# Substitutions in a minibinder against the mRNA interferase YoeB

The target was the mRNA interferase YoeB from the Microgenomates group.

Target sequence: MIAKFSPQLQKELEKIYQKEKKLSDRIEKQIELFEENSKHPSLRTHKLSGNLKDMWSISVTSSMRMIYMKLDEDNALFVKIGTHDEVYEK

Starting binder sequence: MPIYRIKLYLKDKPGEKYEFEANSLLEALQKIFEFAENNPDFDPSKVVVYDFTVKDADGKETELNPDMLQDIINFFKENDPYVEKLLGKR

The two are predicted to dock like this:
Amino acid sequence: MIAKFSPQLQKELEKIYQKEKKLSDRIEKQIELFEENSKHPSLRTHKLSGNLKDMWSISVTSSMRMIYMKLDEDNALFVKIGTHDEVYEK
Amino acid sequence: MPIYRIKLYLKDKPGEKYEFEANSLLEALQKIFEFAENNPDFDPSKVVVYDFTVKDADGKETELNPDMLQDIINFFKENDPYVEKLLGKR
Repeated sequence: MIAKFSPQLQKELEKIYQKEKKLSDRIEKQIELFEENSKHPSLRTHKLSGNLKDMWSISVTSSMRMIYMKLDEDNALFVKIGTHDEVYEK
Repeated sequence: MPIYRIKLYLKDKPGEKYEFEANSLLEALQKIFEFAENNPDFDPSKVVVYDFTVKDADGKETELNPDMLQDIINFFKENDPYVEKLLGKR
């Protein structure tokens, strides 16, 4: 899989990179795993149920997830990062 | 089957409102960009999403965040190869 990032998520990730080193390192690790194998167990990849059909989620930390949509068989567009409440209820 | 409804206008023609319905986020994007391809005066670079809702099979409507859909549209408008894939072009 090739990971792409929406314009607003790119801005958020840049802020994290500047201010939150541990989280930034964790995001980089999880994205590398995703690109190598999007089904890697540590990602806890699953399709969202409910309001946003065809969106997918991966784990970043125990409390943080990233949300993506599939652009095609080989490309994923990540659109959001946040806690469970921030990514599932909005 | 859930029904997503998207309401938008163009920055240069804010009195002209457009509405799209779809069964998925990808289908909504397909309809918006197909409409732009077939209607030269509809420029997706000028799109402003102001309402984004989903209606489930029971008729329950939930308001979703239009900013996320706006961000995804902004990604596609700057990445023509993905617009072509979205529309099924080869």

All structures and outcomes described here were computed rather than measured, and remain plausible but unverified predictions.

## P2I/N23D/F75L/K85H

For the P2I/N23D/F75L/K85H variant, predicted binding strength fell sharply relative to the starting design, which remained the baseline. Binder Phe75 had rested against target Lys4, Leu71 and Leu77, and binder Lys85 had formed a salt bridge with target Asp72. Binder Pro2 and, marginally, Asn23 had touched target Lys53. The variant could not be placed reliably, perhaps because leucine covered less nonpolar surface and histidine, mostly uncharged, weakened the ion pair.

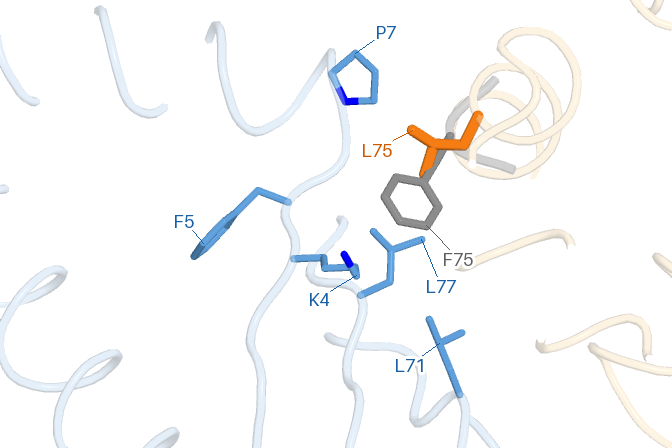
F75L is shown with target Lys4, Phe5, Pro7, Leu71 and Leu77, with the old side chain gray, the new one orange and target residues blue. In every panel, a dashed line is a polar contact in that particular model; the text counts only contacts that most of the models share.

## Y4F/I72K

The Y4F/I72K variant was expected to bind far more weakly than the baseline and was discarded. Binder Tyr4 had hydrogen-bonded to the backbone of target Asn51 and Lys53, while binder Ile72 had covered target Met69, Leu77 and Val79. No dependable complex emerged. Phenylalanine lacks the hydrogen-bonding hydroxyl, and lysine would bring a charge onto a hydrophobic patch, so either could have been responsible.

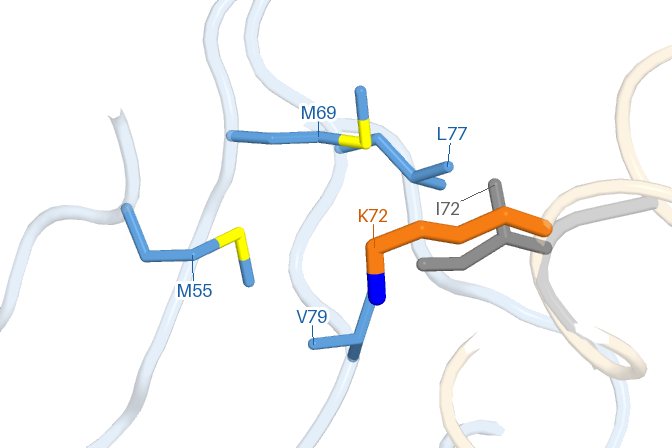
I72K is laid onto the baseline pose beside target Met55, Met69, Leu77 and Val79.

## Y4L/L26W/D71T/K85S

Following Y4L/L26W/D71T/K85S, the modelled complex showed severely impaired binding, and the baseline stood. Binder Asp71 had hydrogen-bonded to target Ser6 and the Gln8 backbone, whereas threonine merely leaned on that serine. The binder also lost its Tyr4 hydrogen bonds and Lys85 salt bridge. Binder Trp26 kept leucine's contact with target Met69 and added target Leu71 and a backbone hydrogen bond to Asp54, apparently too little to offset the polar losses.

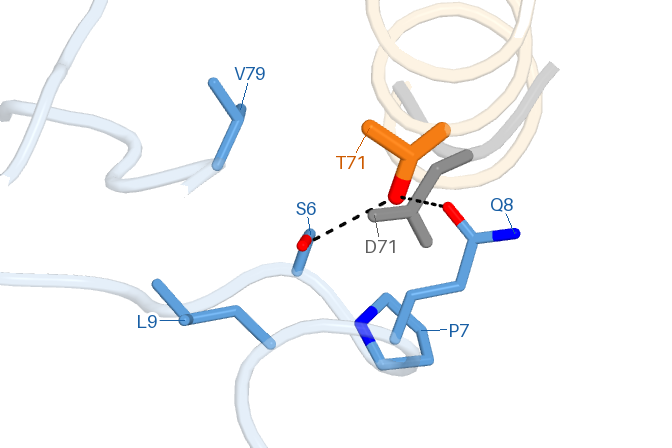
D71T is shown with target Ser6, Pro7, Gln8, Leu9 and Val79.

## Y4L/L64T/D71Q

The predicted binding outlook for Y4L/L64T/D71Q was negative, and it was not retained. Binder positions 4 and 64 both lost their hold on the target's Asn51 loop. Binder Gln71 still hydrogen-bonded to target Ser6 and touched Gln8 and Val79, but lacked the bond to the Gln8 backbone. Elsewhere, binder Met68 gained target Ile67, and binder Ile72 lost target Val79. The added packing seemingly could not replace what was lost.

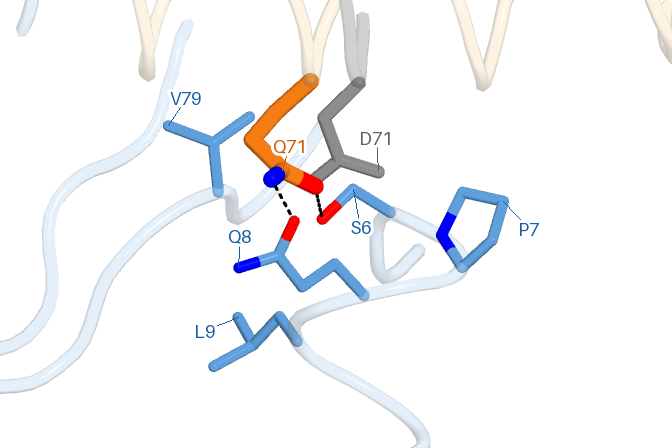
D71Q is shown with target Ser6, Pro7, Gln8, Leu9 and Val79.

## L26M/F52L/V54L/M68N

For L26M/F52L/V54L/M68N, computed binding strength dropped steeply, leaving the baseline in place. Binder Phe52 and Met68 had shared target Leu52, with the methionine also reaching target Val79. Binder Leu26 and Val54 had met target Met69 and Asn51, respectively. The variant's position was uncertain, but a smaller leucine at 52 and a polar asparagine at 68 plausibly left target Leu52 poorly covered.

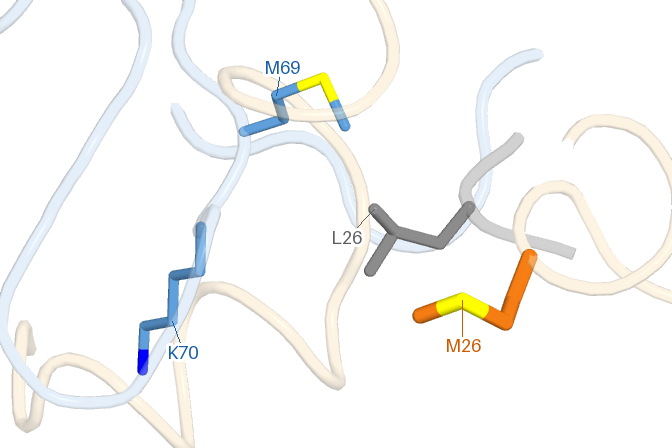
L26M is laid onto the baseline pose beside target Met69 and Lys70.

## L25M/N74Q/Y82P

The L25M/N74Q/Y82P variant was expected to bind more tightly and became the baseline. Binder Leu25 had only grazed target Met55 and Met69, whereas the longer, flexible methionine settled against both. Binder Gln74, like asparagine, hardly reached target Pro7, and binder Pro82 gave up tyrosine's contacts with target Lys4, Leu71 and Asn75.

Other contacts shifted too. Binder Tyr4 exchanged its backbone partners for a hydrogen bond to target Asp54, binder Leu26 gained target Leu71, and binder Val54 moved from target Asn51 to Lys53. Better coverage of the target methionines was a plausible cause, although no substitution was tested alone.

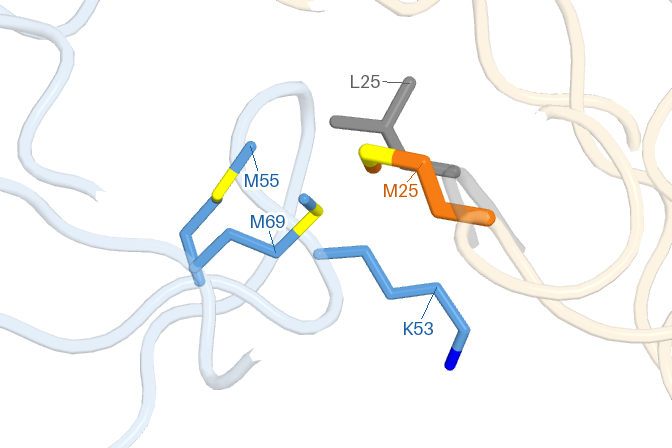
L25M is shown with target Lys53, Met55 and Met69.

## L26A/E63A/D71G/E78S

Following L26A/E63A/D71G/E78S, predicted binding was greatly impaired, and the variant was dropped. Binder Leu26 had lain against target Met69 and Leu71, while binder Glu63 and Glu78 had merely brushed target Asn51 and Pro7, respectively. No trustworthy arrangement was obtained. Glycine at binder position 71 would remove the side chain that bonded to target Ser6 and Gln8, and might also loosen the binder's second helix.

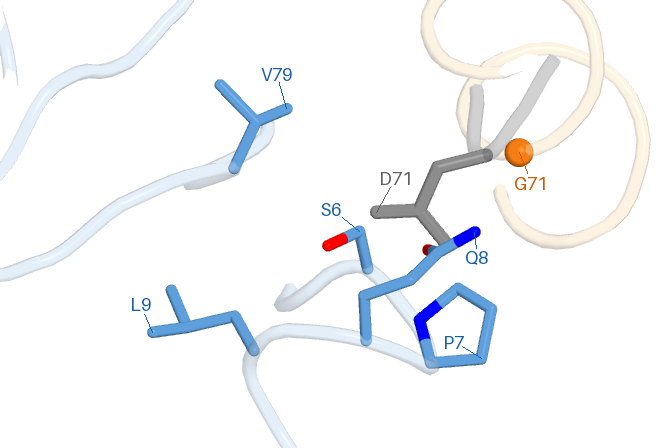
D71G is shown with target Ser6, Pro7, Gln8, Leu9 and Val79.

## I72Y/Q74V/F75M

The computed outlook for I72Y/Q74V/F75M was strongly negative, so the baseline was kept. Binder Gln74 had been peripheral, but binder Ile72 and Phe75 had jointly covered target Leu77 and neighbouring strand residues. The binding mode was unresolved. Tyrosine may have been too bulky for the isoleucine site, and methionine may have been a poor replacement for the flat ring against target Lys4.

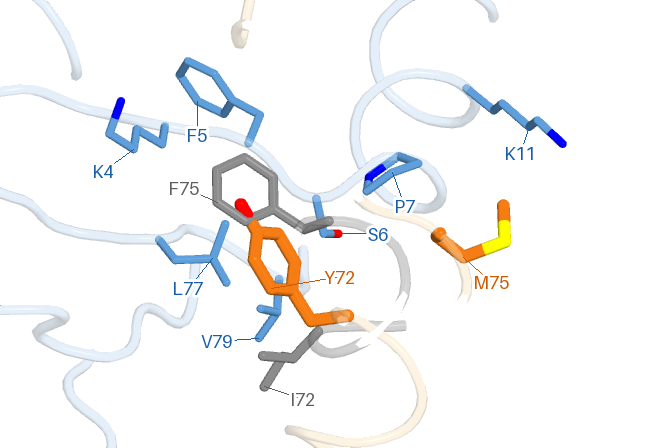
I72Y and F75M are shown with target Lys4, Phe5, Ser6, Pro7, Lys11, Leu77 and Val79.

## L26Q/P66A

For L26Q/P66A, predicted binding strength stayed about the same, and the baseline was unchanged. Binder Gln26 traded leucine's packing against target Met69 and Leu71 for a hydrogen bond to the target Lys70 backbone. Binder position 66 had no persistent contact before or after. The result suggested that a suitable polar contact could stand in for nonpolar packing at position 26.

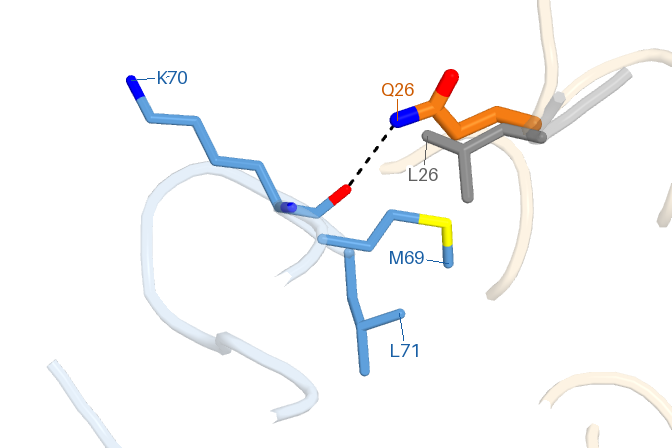
L26Q is shown with target Met69, Lys70 and Leu71.

## L29W/D71M/K85L

The L29W/D71M/K85L variant was expected to bind much more weakly and was set aside. The binder sat differently, with its Met71 against target Val79 and its Leu85, where lysine had no longer been engaged, against target Phe5 and Leu13. Binder Trp29 lost leucine's faint contact with target Met69. Removing the hydrogen bonds of binder Asp71 while adding hydrophobic surface may have encouraged this displacement.

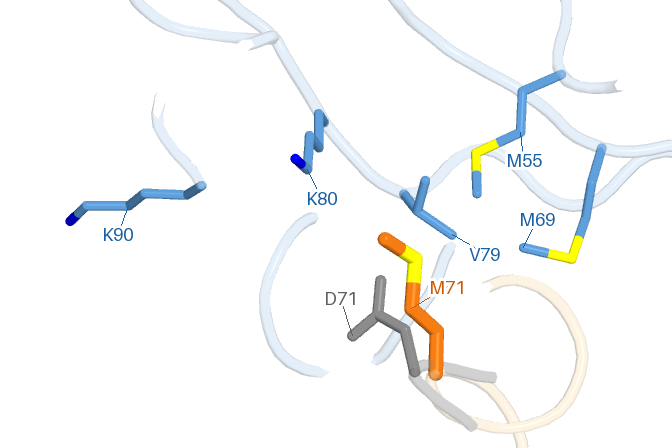
D71M is shown with the old binder laid onto the new pose, beside target Met55, Met69, Val79, Lys80 and Lys90.

## L26T/T62L/M68I

Following L26T/T62L/M68I, modelled binding deteriorated greatly, and the baseline held. Binder Met68 had spanned target Leu52, Met55 and Val79, but isoleucine only skimmed the last two, probably because it is shorter and branched. Binder Thr26 kept just faint contacts, with target Asp54 and Met69, and binder Leu62 lost threonine's contact with target Gly50. Binder Gln74 gained target Pro7, while binder Val54 lost target Lys53.

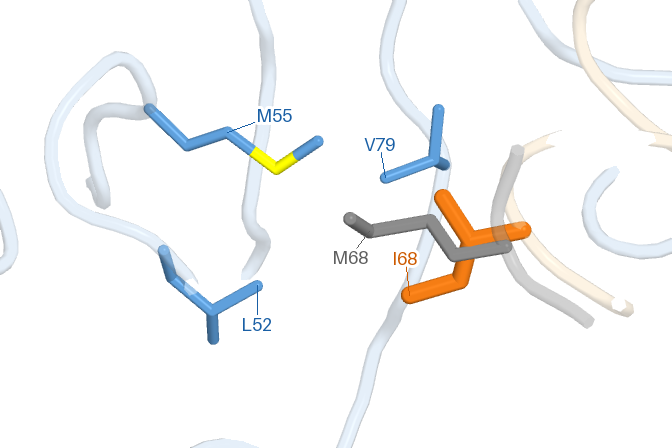
M68I is shown with target Leu52, Met55 and Val79.

## L26W/M68L/D71N

The predicted outlook for L26W/M68L/D71N was very unfavorable, and it was rejected. The original binder residues had engaged, in order, target Met69 and Leu71, the target's Leu52 patch, and target Ser6 and Gln8. The new contacts could not be established. Tryptophan added bulk, but even the conservative substitutions may have mattered, since leucine lacks methionine's reach and asparagine lacks aspartate's charge.

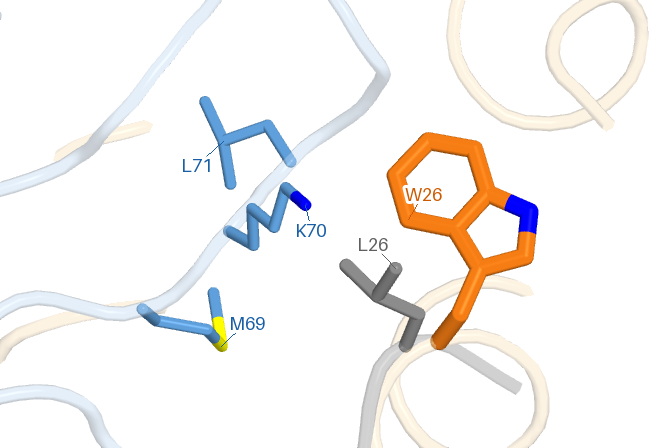
L26W is laid onto the baseline pose beside target Met69, Lys70 and Leu71.

## N65D/E84Q

For N65D/E84Q, computed binding strength declined, and the pair was not adopted. Binder Asn65 had lightly touched target Asn51, Lys80, Glu89 and Lys90, whereas aspartate rested against that last lysine without a salt bridge. Binder position 84 remained out of steady contact, and binder Val54 lost target Lys53. These small shifts did not clearly explain the decline.

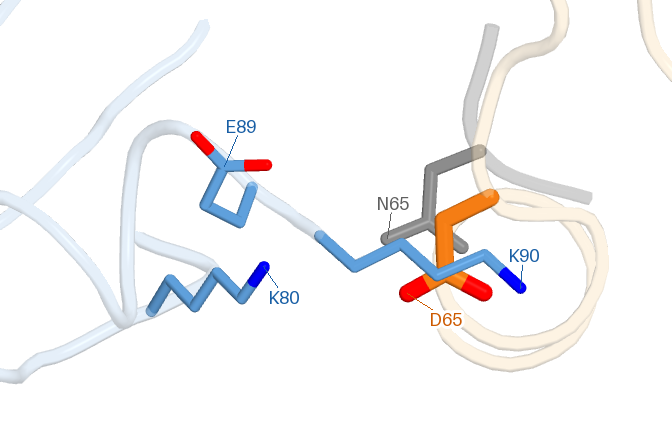
N65D is shown with target Lys80, Glu89 and Lys90.

## P66A/P81E

The P66A/P81E variant was expected to bind more tightly, and both substitutions entered the baseline. Neither binder position contacted the target consistently before or after, so contacts offered no explanation. Replacing prolines in the second and third helices may have altered the binder's own conformation or stability.

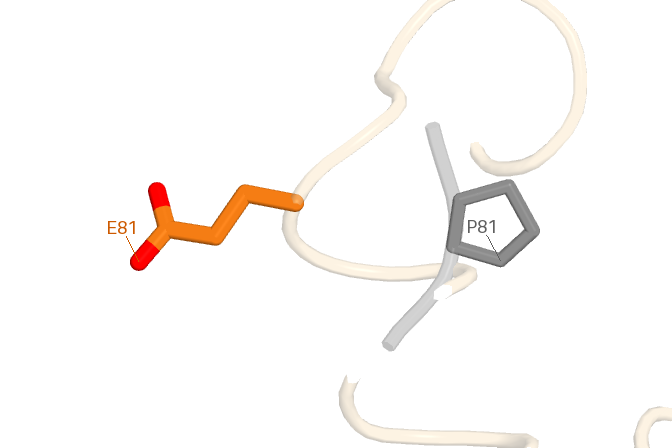
P81E is shown with the old binder laid onto the new pose and no target residue near enough to draw.

## M68F/I72S/F75Y/F76T

Following M68F/I72S/F75Y/F76T, predicted binding was far poorer, and the variant was abandoned. These four binder residues had formed the nonpolar face of the second helix, running from target Leu52 and Met55 across Val79 and Leu77 to Leu71. No credible complex was found. Three new hydroxyl groups, two shortened side chains and a rigid ring at position 68 probably spoiled the match to this hydrophobic surface.

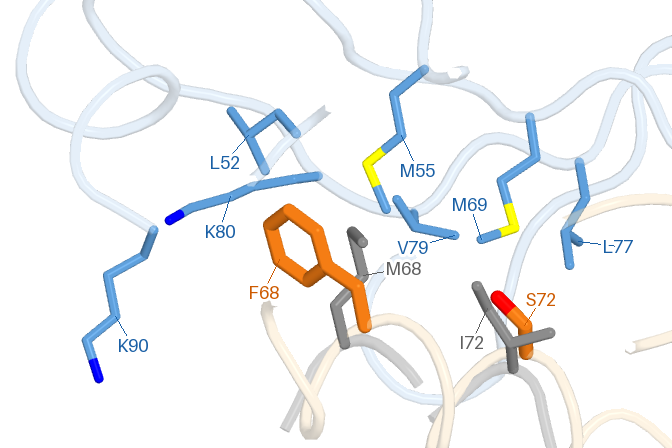
M68F and I72S are shown with target Leu52, Met55, Met69, Leu77, Val79, Lys80 and Lys90.

## L26D/M68Q/P82N

The modelled outlook for L26D/M68Q/P82N was strongly negative, and the baseline stayed. Binder Leu26 and Met68 had both covered hydrophobic target side chains, while binder Pro82 had scarcely reached target Lys4. The variant's orientation was indeterminate. Glutamine resembles methionine in length, but its amide would likely be costly to bury against target Leu52, Met55 and Val79, as would aspartate's charge against target Met69 and Leu71.

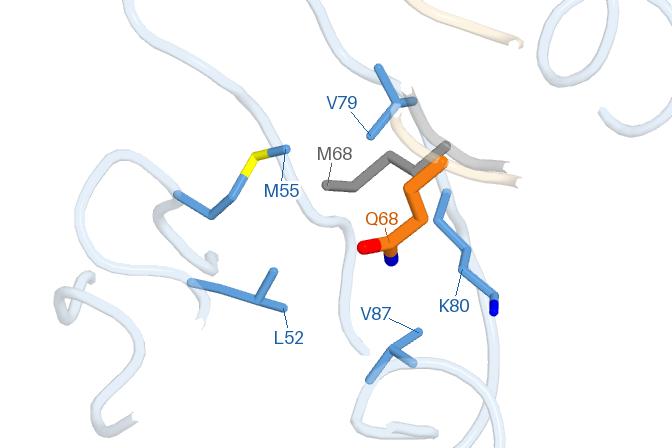
M68Q is shown with target Leu52, Met55, Val79, Lys80 and Val87.

## F35Y/E61I/N65D/V83R

For F35Y/E61I/N65D/V83R, predicted binding strength grew, and all four substitutions were kept. Binder Asn65 had by then formed a backbone-to-backbone hydrogen bond with target Asn51, and aspartate instead made a salt bridge with target Lys80. Binder positions 35, 61 and 83 had no lasting contact in either design. The ion pair may have helped, but N65D had also appeared in a variant predicted to be weaker, so any benefit apparently depended on context.

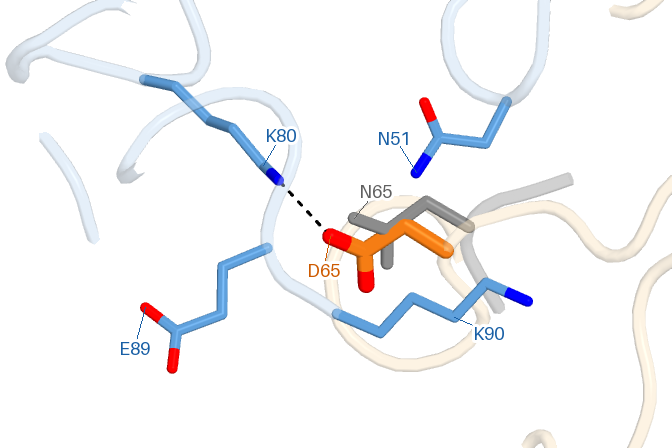
N65D is shown with target Asn51, Lys80, Glu89 and Lys90.

## L25M/F35Y/E61I/N65D/P66A/N74Q/P81E/Y82P/V83R

The best design combined L25M/N74Q/Y82P, P66A/P81E and F35Y/E61I/N65D/V83R. It was predicted to bind far better than the starting design, with a confidently modelled interface.

Final binder sequence: MPIYRIKLYLKDKPGEKYEFEANSMLEALQKIFEYAENNPDFDPSKVVVYDFTVKDADGKITELDADMLQDIIQFFKENDEPREKLLGKR

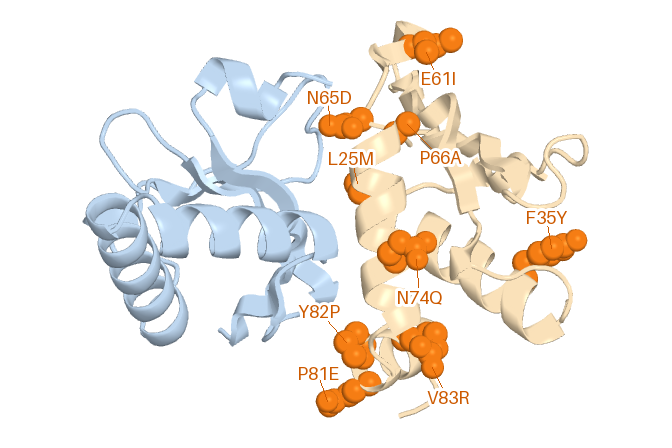
The final complex is shown with the target pale blue, the binder pale orange and side chains that differ from the start as orange spheres.

The predictions favored a nonpolar helical face laid across the target's strands and adjoining loop. It comprised a long, unbranched Met68 against target Leu52, Met55, Val79 and Lys80, a compact Ile72 against target Met69, Leu77 and Val79, and aromatic Phe75 and Phe76 over target Lys4, Leu77 and Leu71. From the first helix, binder Met25 added cover for target Met55 and Met69, while binder position 26 appeared to accept leucine or glutamine.

Around this core, the favored polar contacts joined binder Asp71 to target Ser6 and the Gln8 backbone, binder Tyr4 to target Asp54 and, in the final context, binder Asp65 to target Lys80. Aspartate probably suited position 71 because it faced the start of a target helix, where exposed backbone amides attract a carboxylate. Binder Val54, Thr62 and Leu64 lined the target loop from Gly50 to Lys53.

Every variant that replaced binder Tyr4, Met68, Asp71, Ile72 or Phe75 was predicted to bind more weakly, although each carried other substitutions too. The predictions therefore favored preserving these residues, avoiding polar, shortened or bulkier side chains in the hydrophobic core, and seeking gains at the rim and in the supporting scaffold.